# Reading the interface of a minibinder against FlgA

The target is the flagella basal body P-ring formation protein FlgA, from unclassified Alphaproteobacteria: MRSRSLSAAALTFVAVMSGARVASADVVHVLYPVPTVTIYAGDAILSDMLIDKRFRLSRRAVGSYLRGSHDIVGKVARRTLVAGRPIPRNALQTSEVIPEGSRVTLVFGASGFTIKGVGKAIEGGSVGDTISVQNIDSGQLVRGVVQKDGTVDVRGQ

The starting design is a 66-residue minibinder: QFELIFINGELWVNFKGKWKKIDELDKEELKKFKKHLKKVFKENPIFKFALEFLLELVKIFKKFLQ

The predicted pose of the binder on its target:
Amino acid sequence: MRSRSLSAAALTFVAVMSGARVASADVVHVLYPVPTVTIYAGDAILSDMLIDKRFRLSRRAVGSYLRGSHDIVGKVARRTLVAGRPIPRNALQTSEVIPEGSRVTLVFGASGFTIKGVGKAIEGGSVGDTISVQNIDSGQLVRGVVQKDGTVDVRGQ
Amino acid sequence: QFELIFINGELWVNFKGKWKKIDELDKEELKKFKKHLKKVFKENPIFKFALEFLLELVKIFKKFLQ
């Protein structure tokens, strides 16, 4: 086995760039909001409980966790959320602030002037839902938007 | 700014951060409240629905705004 090939000329081959295989295509770096403290089942999630943390995940796993704090804040933990871990997409539930049949405060507000009344919620609702509220004595109905504080805001009709 | 709460057939008014019943307002407070209330209701049709829903509120307004 002998190479007589004087050889020095063979060293000029180096310029061939292989097509860069993007081996990193199956792994991505993603920021996820994570709890700063452990959040227990039934607890509401507040914005000061979350911090963005960088993770290295497979592309397949990226969709398993919630990426936007706007999809998380104001929701209720369905189960314990461990501090420092990404929040699974199915780990939250909507906070129902008004049970069906409950007594609620209606707010009629405009021009810095506010009128509040009491009615019966004909349907339950979460923050941002439009529900019907009945005056028990007159049977009259109004519709309004459920607020975080459990009131129903009656908008212009 | 004024606020109103109608609860259990009673009308409460927040005047300068203090809650009073409508019949506890003095003459000057009631005069200011009437003037402001008339303006706000004229300019904001939403309060027509409040009156339609809160029929006892209408009775109280008739008593004090005549």

The site centers on a target strand running from Phe113 to Val118, whose backbone pairs with the binder's first strand. Binder helix 1 leans on target Phe113, while helix 2 covers target Phe108 and Ile115 and reaches toward the more polar Asn135, Gln140 and Gln157. All structures and binding effects described here are computed, not measured.

Swaps always refer to binder residues. Each variant is made from, and compared with, the current lead, which is initially the starting design.

## The strand pairing and the surroundings of target Phe113

What does Ile7Val + Leu37Val + Phe47His do, spread across strand 1, helix 1 and helix 2? It is inferior by the score and is dropped. In the lead, Ile7 grazes target Val118, Leu37 meets target Phe113, and Phe47 lies among target Phe108, Gly109, Ala110, Phe113 and Ile115. A polar histidine may suit that greasy patch poorly, but the variant cannot be placed reliably, so its contacts are unknown.

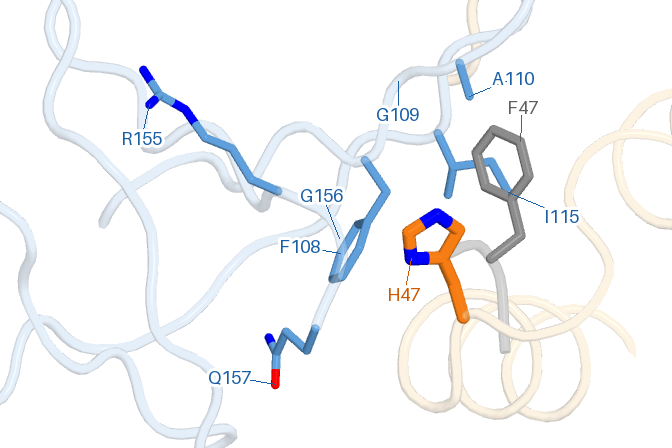
Phe47His is shown with the variant laid onto the earlier design's pose, the old side chain gray, the new one orange, and target residues including Phe108, Ala110 and Ile115 blue. The close-ups each come from a single predicted structure, whose polar contacts are dashed; the text counts only contacts that most of the models share.

How does strand 1 respond to Phe2Tyr + Leu4His? The pair is predicted to weaken binding. Both original residues touch target Phe113, and Leu4 also meets target Ile115 while hydrogen-bonding through its backbone to target Thr114 and Lys116. No dependable bound arrangement emerges for the variant. Added polarity against a hydrophobic surface is a plausible cause, though neither swap is tested alone.

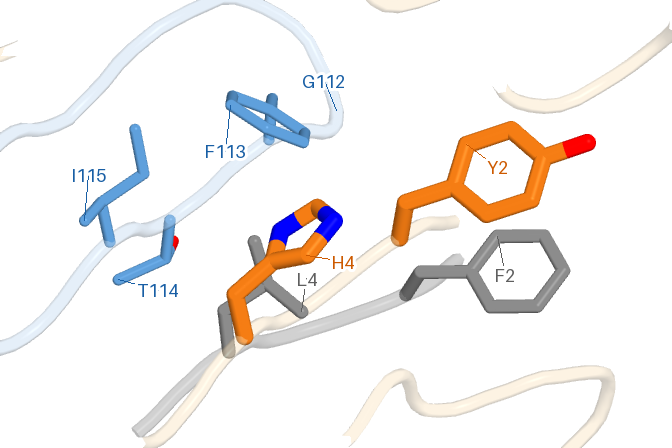
Phe2Tyr + Leu4His appears beside target Gly112, Phe113, Thr114 and Ile115.

What about Phe2Leu + Ile5Phe + Val40Gln, in strand 1 and helix 1? This is a predicted gain, and all three swaps enter the current lead. Leu2 still touches target Phe113 and adds backbone hydrogen bonds to target Gly112 and Thr114. Where Ile5 meets only target Lys116, Phe5 also covers target Thr105, Gly117 and Val118. Gln40, like the valine, rests on target Phe113.

Elsewhere, binder Phe49 picks up target Phe108, binder Phe47 leaves target Phe108 and Gly109, and binder Asn44 loses its hydrogen bond to target Ser111. Longer strand pairing and broader packing may outweigh these losses, but the credit belongs to the set.

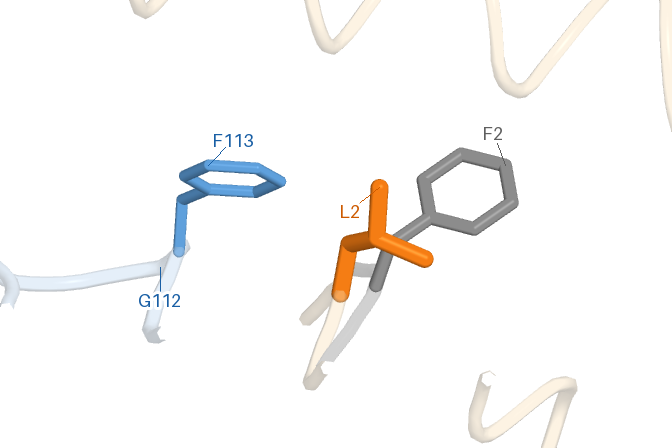
Phe2Leu is drawn with target Gly112 and Phe113.

## The turn into helix 3

What follows from Leu54Phe + Leu55Pro, where a loop enters helix 3? The variant is superior by the score and becomes the current lead. Leu54 lies against target Gly117, whereas Phe54 also reaches target Phe108 and Val118. Glycine leaves room above a strand, which a flat ring may fill well. Position 55 trades a faint contact with target Ser138 for one with target Asn135, and binder Leu57 loses target Ile115. Proline could also help by stiffening the start of the helix.

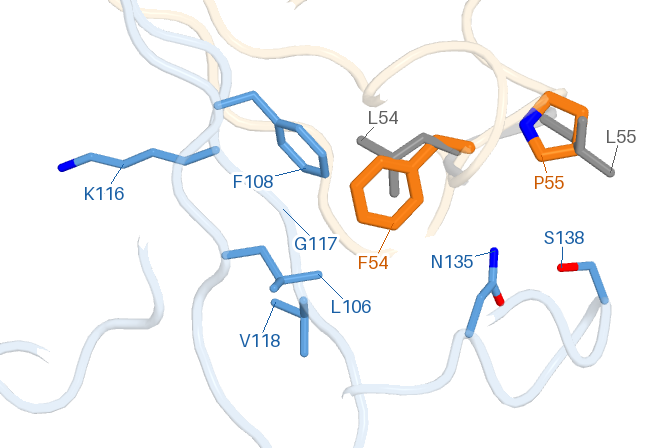
Leu54Phe + Leu55Pro is shown near target Phe108, Gly117, Val118, Asn135 and Ser138.

## The binder's amino terminus and helix 1

Does Gln1Ser, at the tip of the chain, make a difference? The prediction is about level, so the lead keeps Gln1. The glutamine skims target Gln-facing residues Gly112 and Phe113, and serine settles against that Gly112. So small an adjustment at the rim probably matters little.

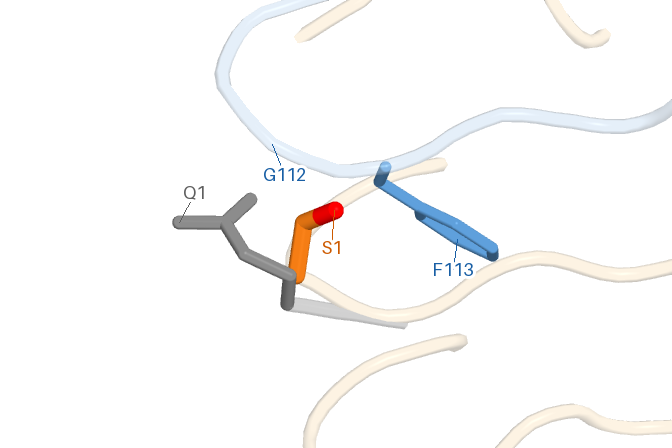
Gln1Ser appears next to target Gly112 and Phe113.

What happens when Lys27Glu reverses a charge on helix 1? Predicted binding is essentially unchanged, and the swap is not kept. Neither side chain has a persistent contact with the target, which likely explains the indifference.

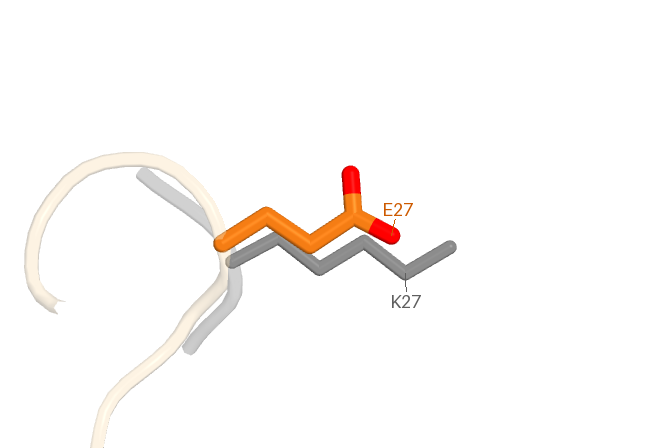
Lys27Glu is shown with no target residue close enough to draw.

## The surface around target Phe108 and Gly117

How does Asn8Ala + Ala50Met fare, in a loop and helix 2? It brings a predicted loss. Position 8 has no lasting target contact in either form. Met50 touches target Phe108 and Ile115 just as alanine does, but neighboring binder Phe49 loses target Phe108. The longer side chain may prop the helix away, although an effect of the loop swap cannot be excluded.

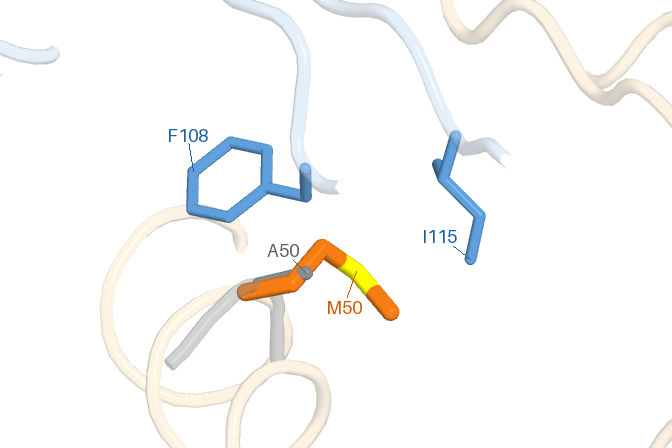
Ala50Met is drawn with target Phe108 and Ile115.

What is the effect of Phe5Glu + Phe54Leu, in strand 1 and the loop before helix 3? Binding is predicted to weaken, and the lead retains both rings. Phe5 spans target Lys116, Gly117 and Val118, while glutamate keeps only the lysine. Phe54 covers target Phe108, Gly117 and Val118, while leucine merely brushes target Ile115, Gly117 and Asn135. Placing an opposite charge near the lysine apparently does not make up for the combined loss of packing.

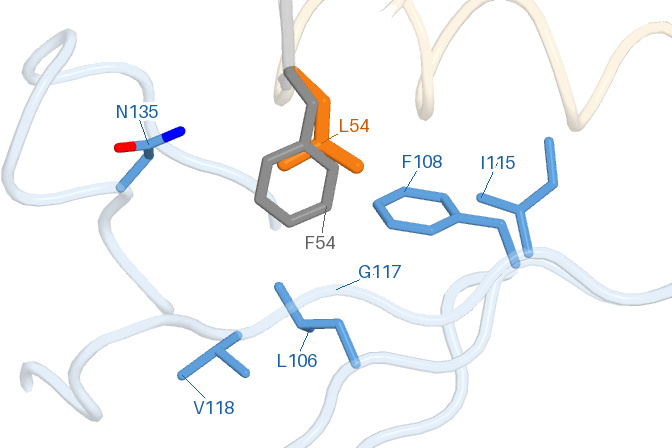
Phe54Leu is shown among target Phe108, Ile115, Gly117, Val118 and Asn135.

And if Phe53Lys puts a charged side chain in helix 2? The result is a large predicted gain, and Lys53 joins the current lead. The phenylalanine lies across target Leu106, Phe108, Val133 to Asn135, and Gln140 to Val142. Lysine retains target Phe108 and the backbone hydrogen bond to target Asn135, meets target Val154, and hydrogen-bonds to the backbone of target Gln157. It seems to suit this border by offering a long hydrocarbon stem with a polar tip.

Distant contacts shift too. Binder Gln40 and Asn44 gain hydrogen bonds to the target backbone at Gly112 and Ser111, respectively, and binder Phe6 meets target Asp137. Binder Leu4 and Leu37 leave target Phe113, and binder Phe5 leaves target Val118. Some of the benefit may therefore come from the whole binder settling differently.

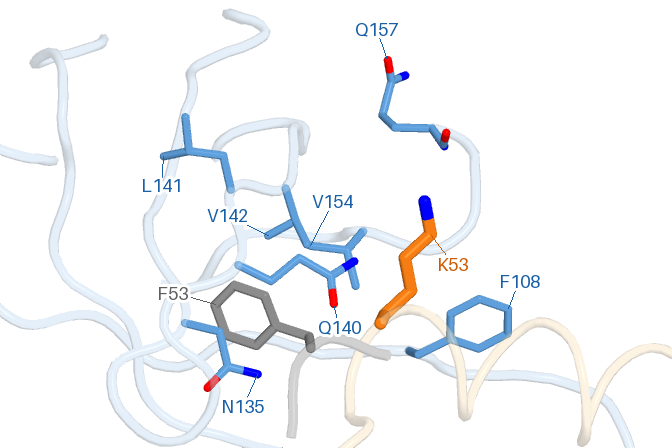
Phe53Lys appears with target Phe108, Asn135, Gln140, Val154 and Gln157.

## Along the target strand from Gly112 to Val118

Where does Ile7Ala + Gln40Arg + Pro55Met leave the design? It is far inferior by the score. In the lead, Ile7 on strand 1 touches target Val118, and Pro55 on helix 3 touches target Ser138. Gln40 on helix 1 rests on target Phe113 and bonds to the backbone of target Gly112. The variant has no trustworthy placement, so contacts cannot reveal which swap is responsible.

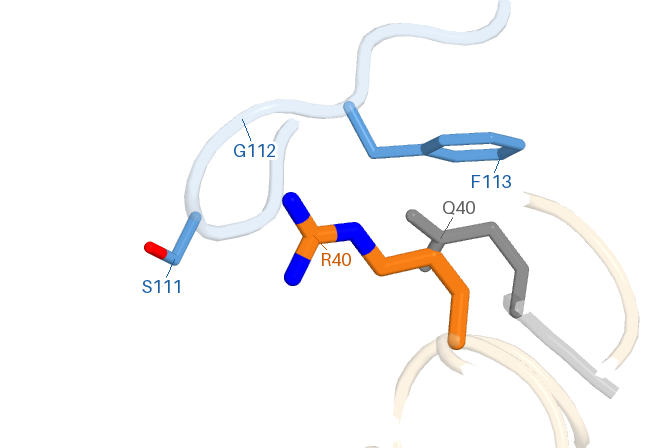
Gln40Arg is drawn beside target Ser111, Gly112 and Phe113.

How does Gln1Ser behave now that the lead carries Lys53? It again makes no clear predicted difference and is left out. Both glutamine and serine lie against target Gly112, suggesting that this contact does not need a long side chain.

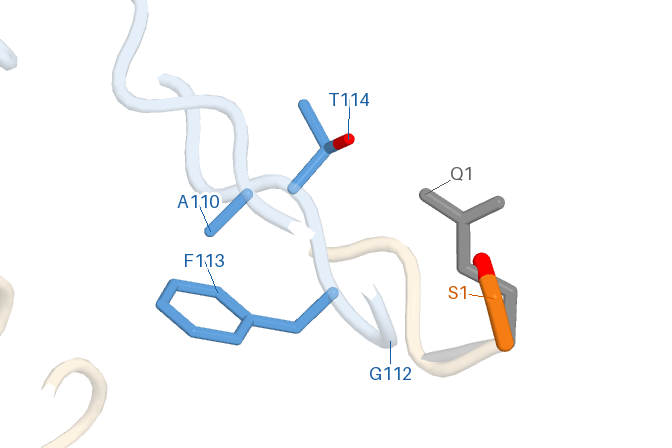
Gln1Ser is shown with target Ala110, Gly112, Phe113 and Thr114.

What comes of combining two loop swaps, Gln1Ser + Glu24Asp? The variant roughly ties by the score, so the lead stands. Position 1 keeps target Gly112, and position 24 stays acidic with no regular partner on the target.

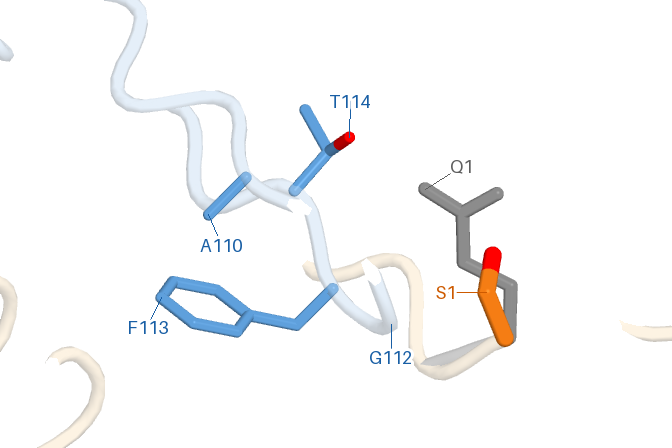
The Gln1Ser swap of this pair appears near target Ala110, Gly112, Phe113 and Thr114.

What does Leu4Phe + Ile7Arg + Phe47Tyr do in strand 1 and helix 2? The outcome is a predicted loss. Phe4 preserves the backbone bonds to target Thr114 and Lys116 and gains target Ile115. However, Tyr47 gives up that isoleucine, keeping only target Phe113, and Arg7 hardly reaches target Val118, which Ile7 covers. Binder Leu2 loses target Phe113, and binder Gln40 trades its hydrogen bond to target Gly112 for simple contact. Together, the larger side chains may unsettle the fit along the strand.

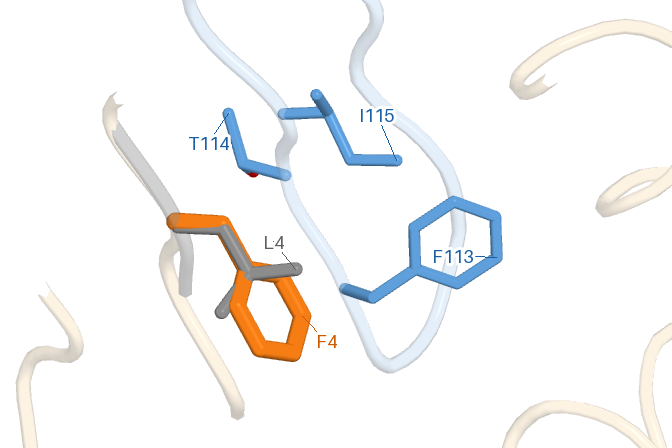
Leu4Phe is drawn against target Phe113, Thr114 and Ile115.

## The face of helices 2 and 3

How do these helices take Ala50Tyr + Pro55Gly + Glu56Ile? The set is predicted to weaken binding greatly. Ala50 sits on target Phe108 and Phe113. Tyrosine leaves the latter, reaches target Val154 and Gly156, and bonds to the target backbone at Arg155 and Gln157. Gly55 has only a faint hold on proline's partner, target Ser138. Ile56 removes a like-charge approach to target Asp137, but forfeits packing there and a hydrogen bond to target Asn135, just skimming target Ile115.

Binder Gln40, Leu51 and Lys53 gain contacts, while binder Gln1, Ile46 and Glu52 lose some. Crowding at 50, a more flexible backbone at 55 or the missing bond at 56 could each outweigh the new interactions.

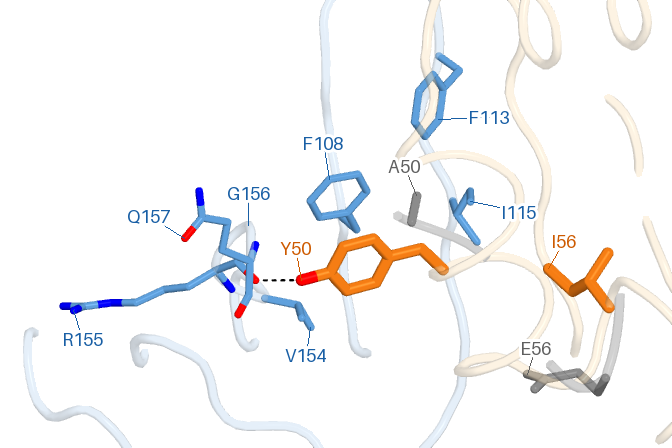
Ala50Tyr + Glu56Ile is shown with target Phe108, Phe113, Ile115 and Val154 through Gln157.

What happens when Phe49Glu replaces a ring on helix 2 with an acid? Predicted binding holds about steady, and Phe49 stays. Both side chains touch target Phe108, so the stem of glutamate may supply all the packing needed here.

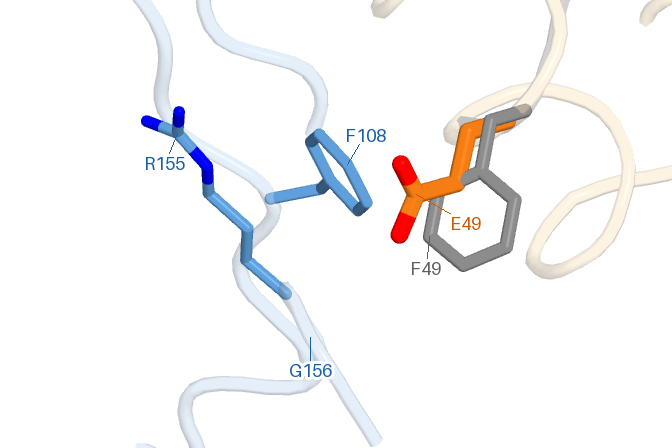
Phe49Glu appears beside target Phe108, Arg155 and Gly156.

What does Phe5Ala + Lys53Asn bring to strand 1 and helix 2? It gives a large predicted loss, leaving the lead in place. Phe5 covers target Thr105, Lys116 and Gly117, whereas alanine scarcely reaches the lysine. Asn53 keeps target Phe108 but loses target Val154 and the hydrogen bonds to target Asn135 and Gln157. Binder Ile46, Glu52 and Phe54 also lose target Phe108, Gln140 and Leu106, respectively. Both replacements appear too short, though their effects cannot be separated.

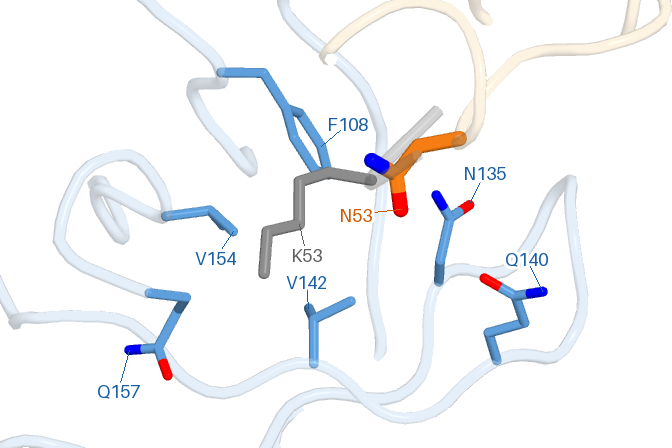
Lys53Asn is drawn among target Phe108, Asn135, Val154 and Gln157.

## What FlgA asks of a binder

The best design overall carries Phe2Leu + Ile5Phe + Val40Gln + Phe53Lys + Leu54Phe + Leu55Pro. It is far superior to the start by the score, and its interface is predicted with confidence.

Its sequence is: QLELFFINGELWVNFKGKWKKIDELDKEELKKFKKHLKKQFKENPIFKFALEKFPELVKIFKKFLQ

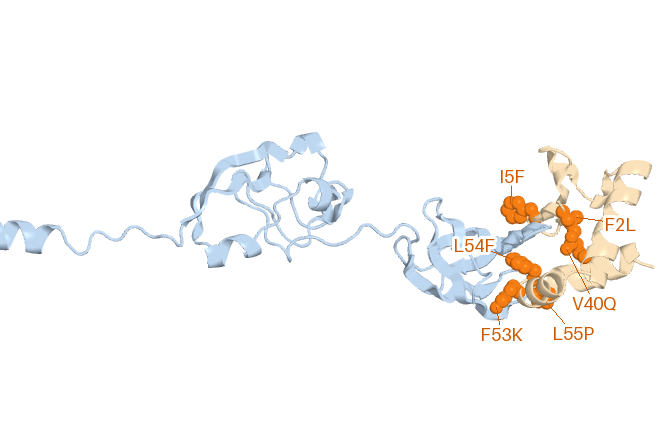
The whole final complex shows the target in pale blue and the binder in pale orange, with side chains that differ from the start as orange spheres.

The predictions favor a binder strand whose backbone at positions 2, 4 and 6 pairs with target Gly112, Thr114 and Lys116. Around it, they favor aromatic rings at binder positions 5 and 54 over target Gly117, Ile7 against target Val118, and Phe47 on target Phe113 and Ile115. A small residue at 50 appears to let helix 2 sit close. Binder Gln40, Asn44 and Glu56 supply hydrogen bonds at the edges, and Pro55 begins helix 3. These preferences rest on grouped swaps or modelled contacts.

The clearest single preference is lysine at binder position 53, long enough to lie on target Phe108 and Val154 while bonding to the backbone of target Gln157. Binder positions 1, 24, 27 and 49 tolerate the swaps tried.

The predictions disfavor combinations that add bulk at 50, remove the rings at 5 or 54, shorten Lys53, put more polar rings at 4 or 47, or replace Ile7 with a smaller or charged side chain.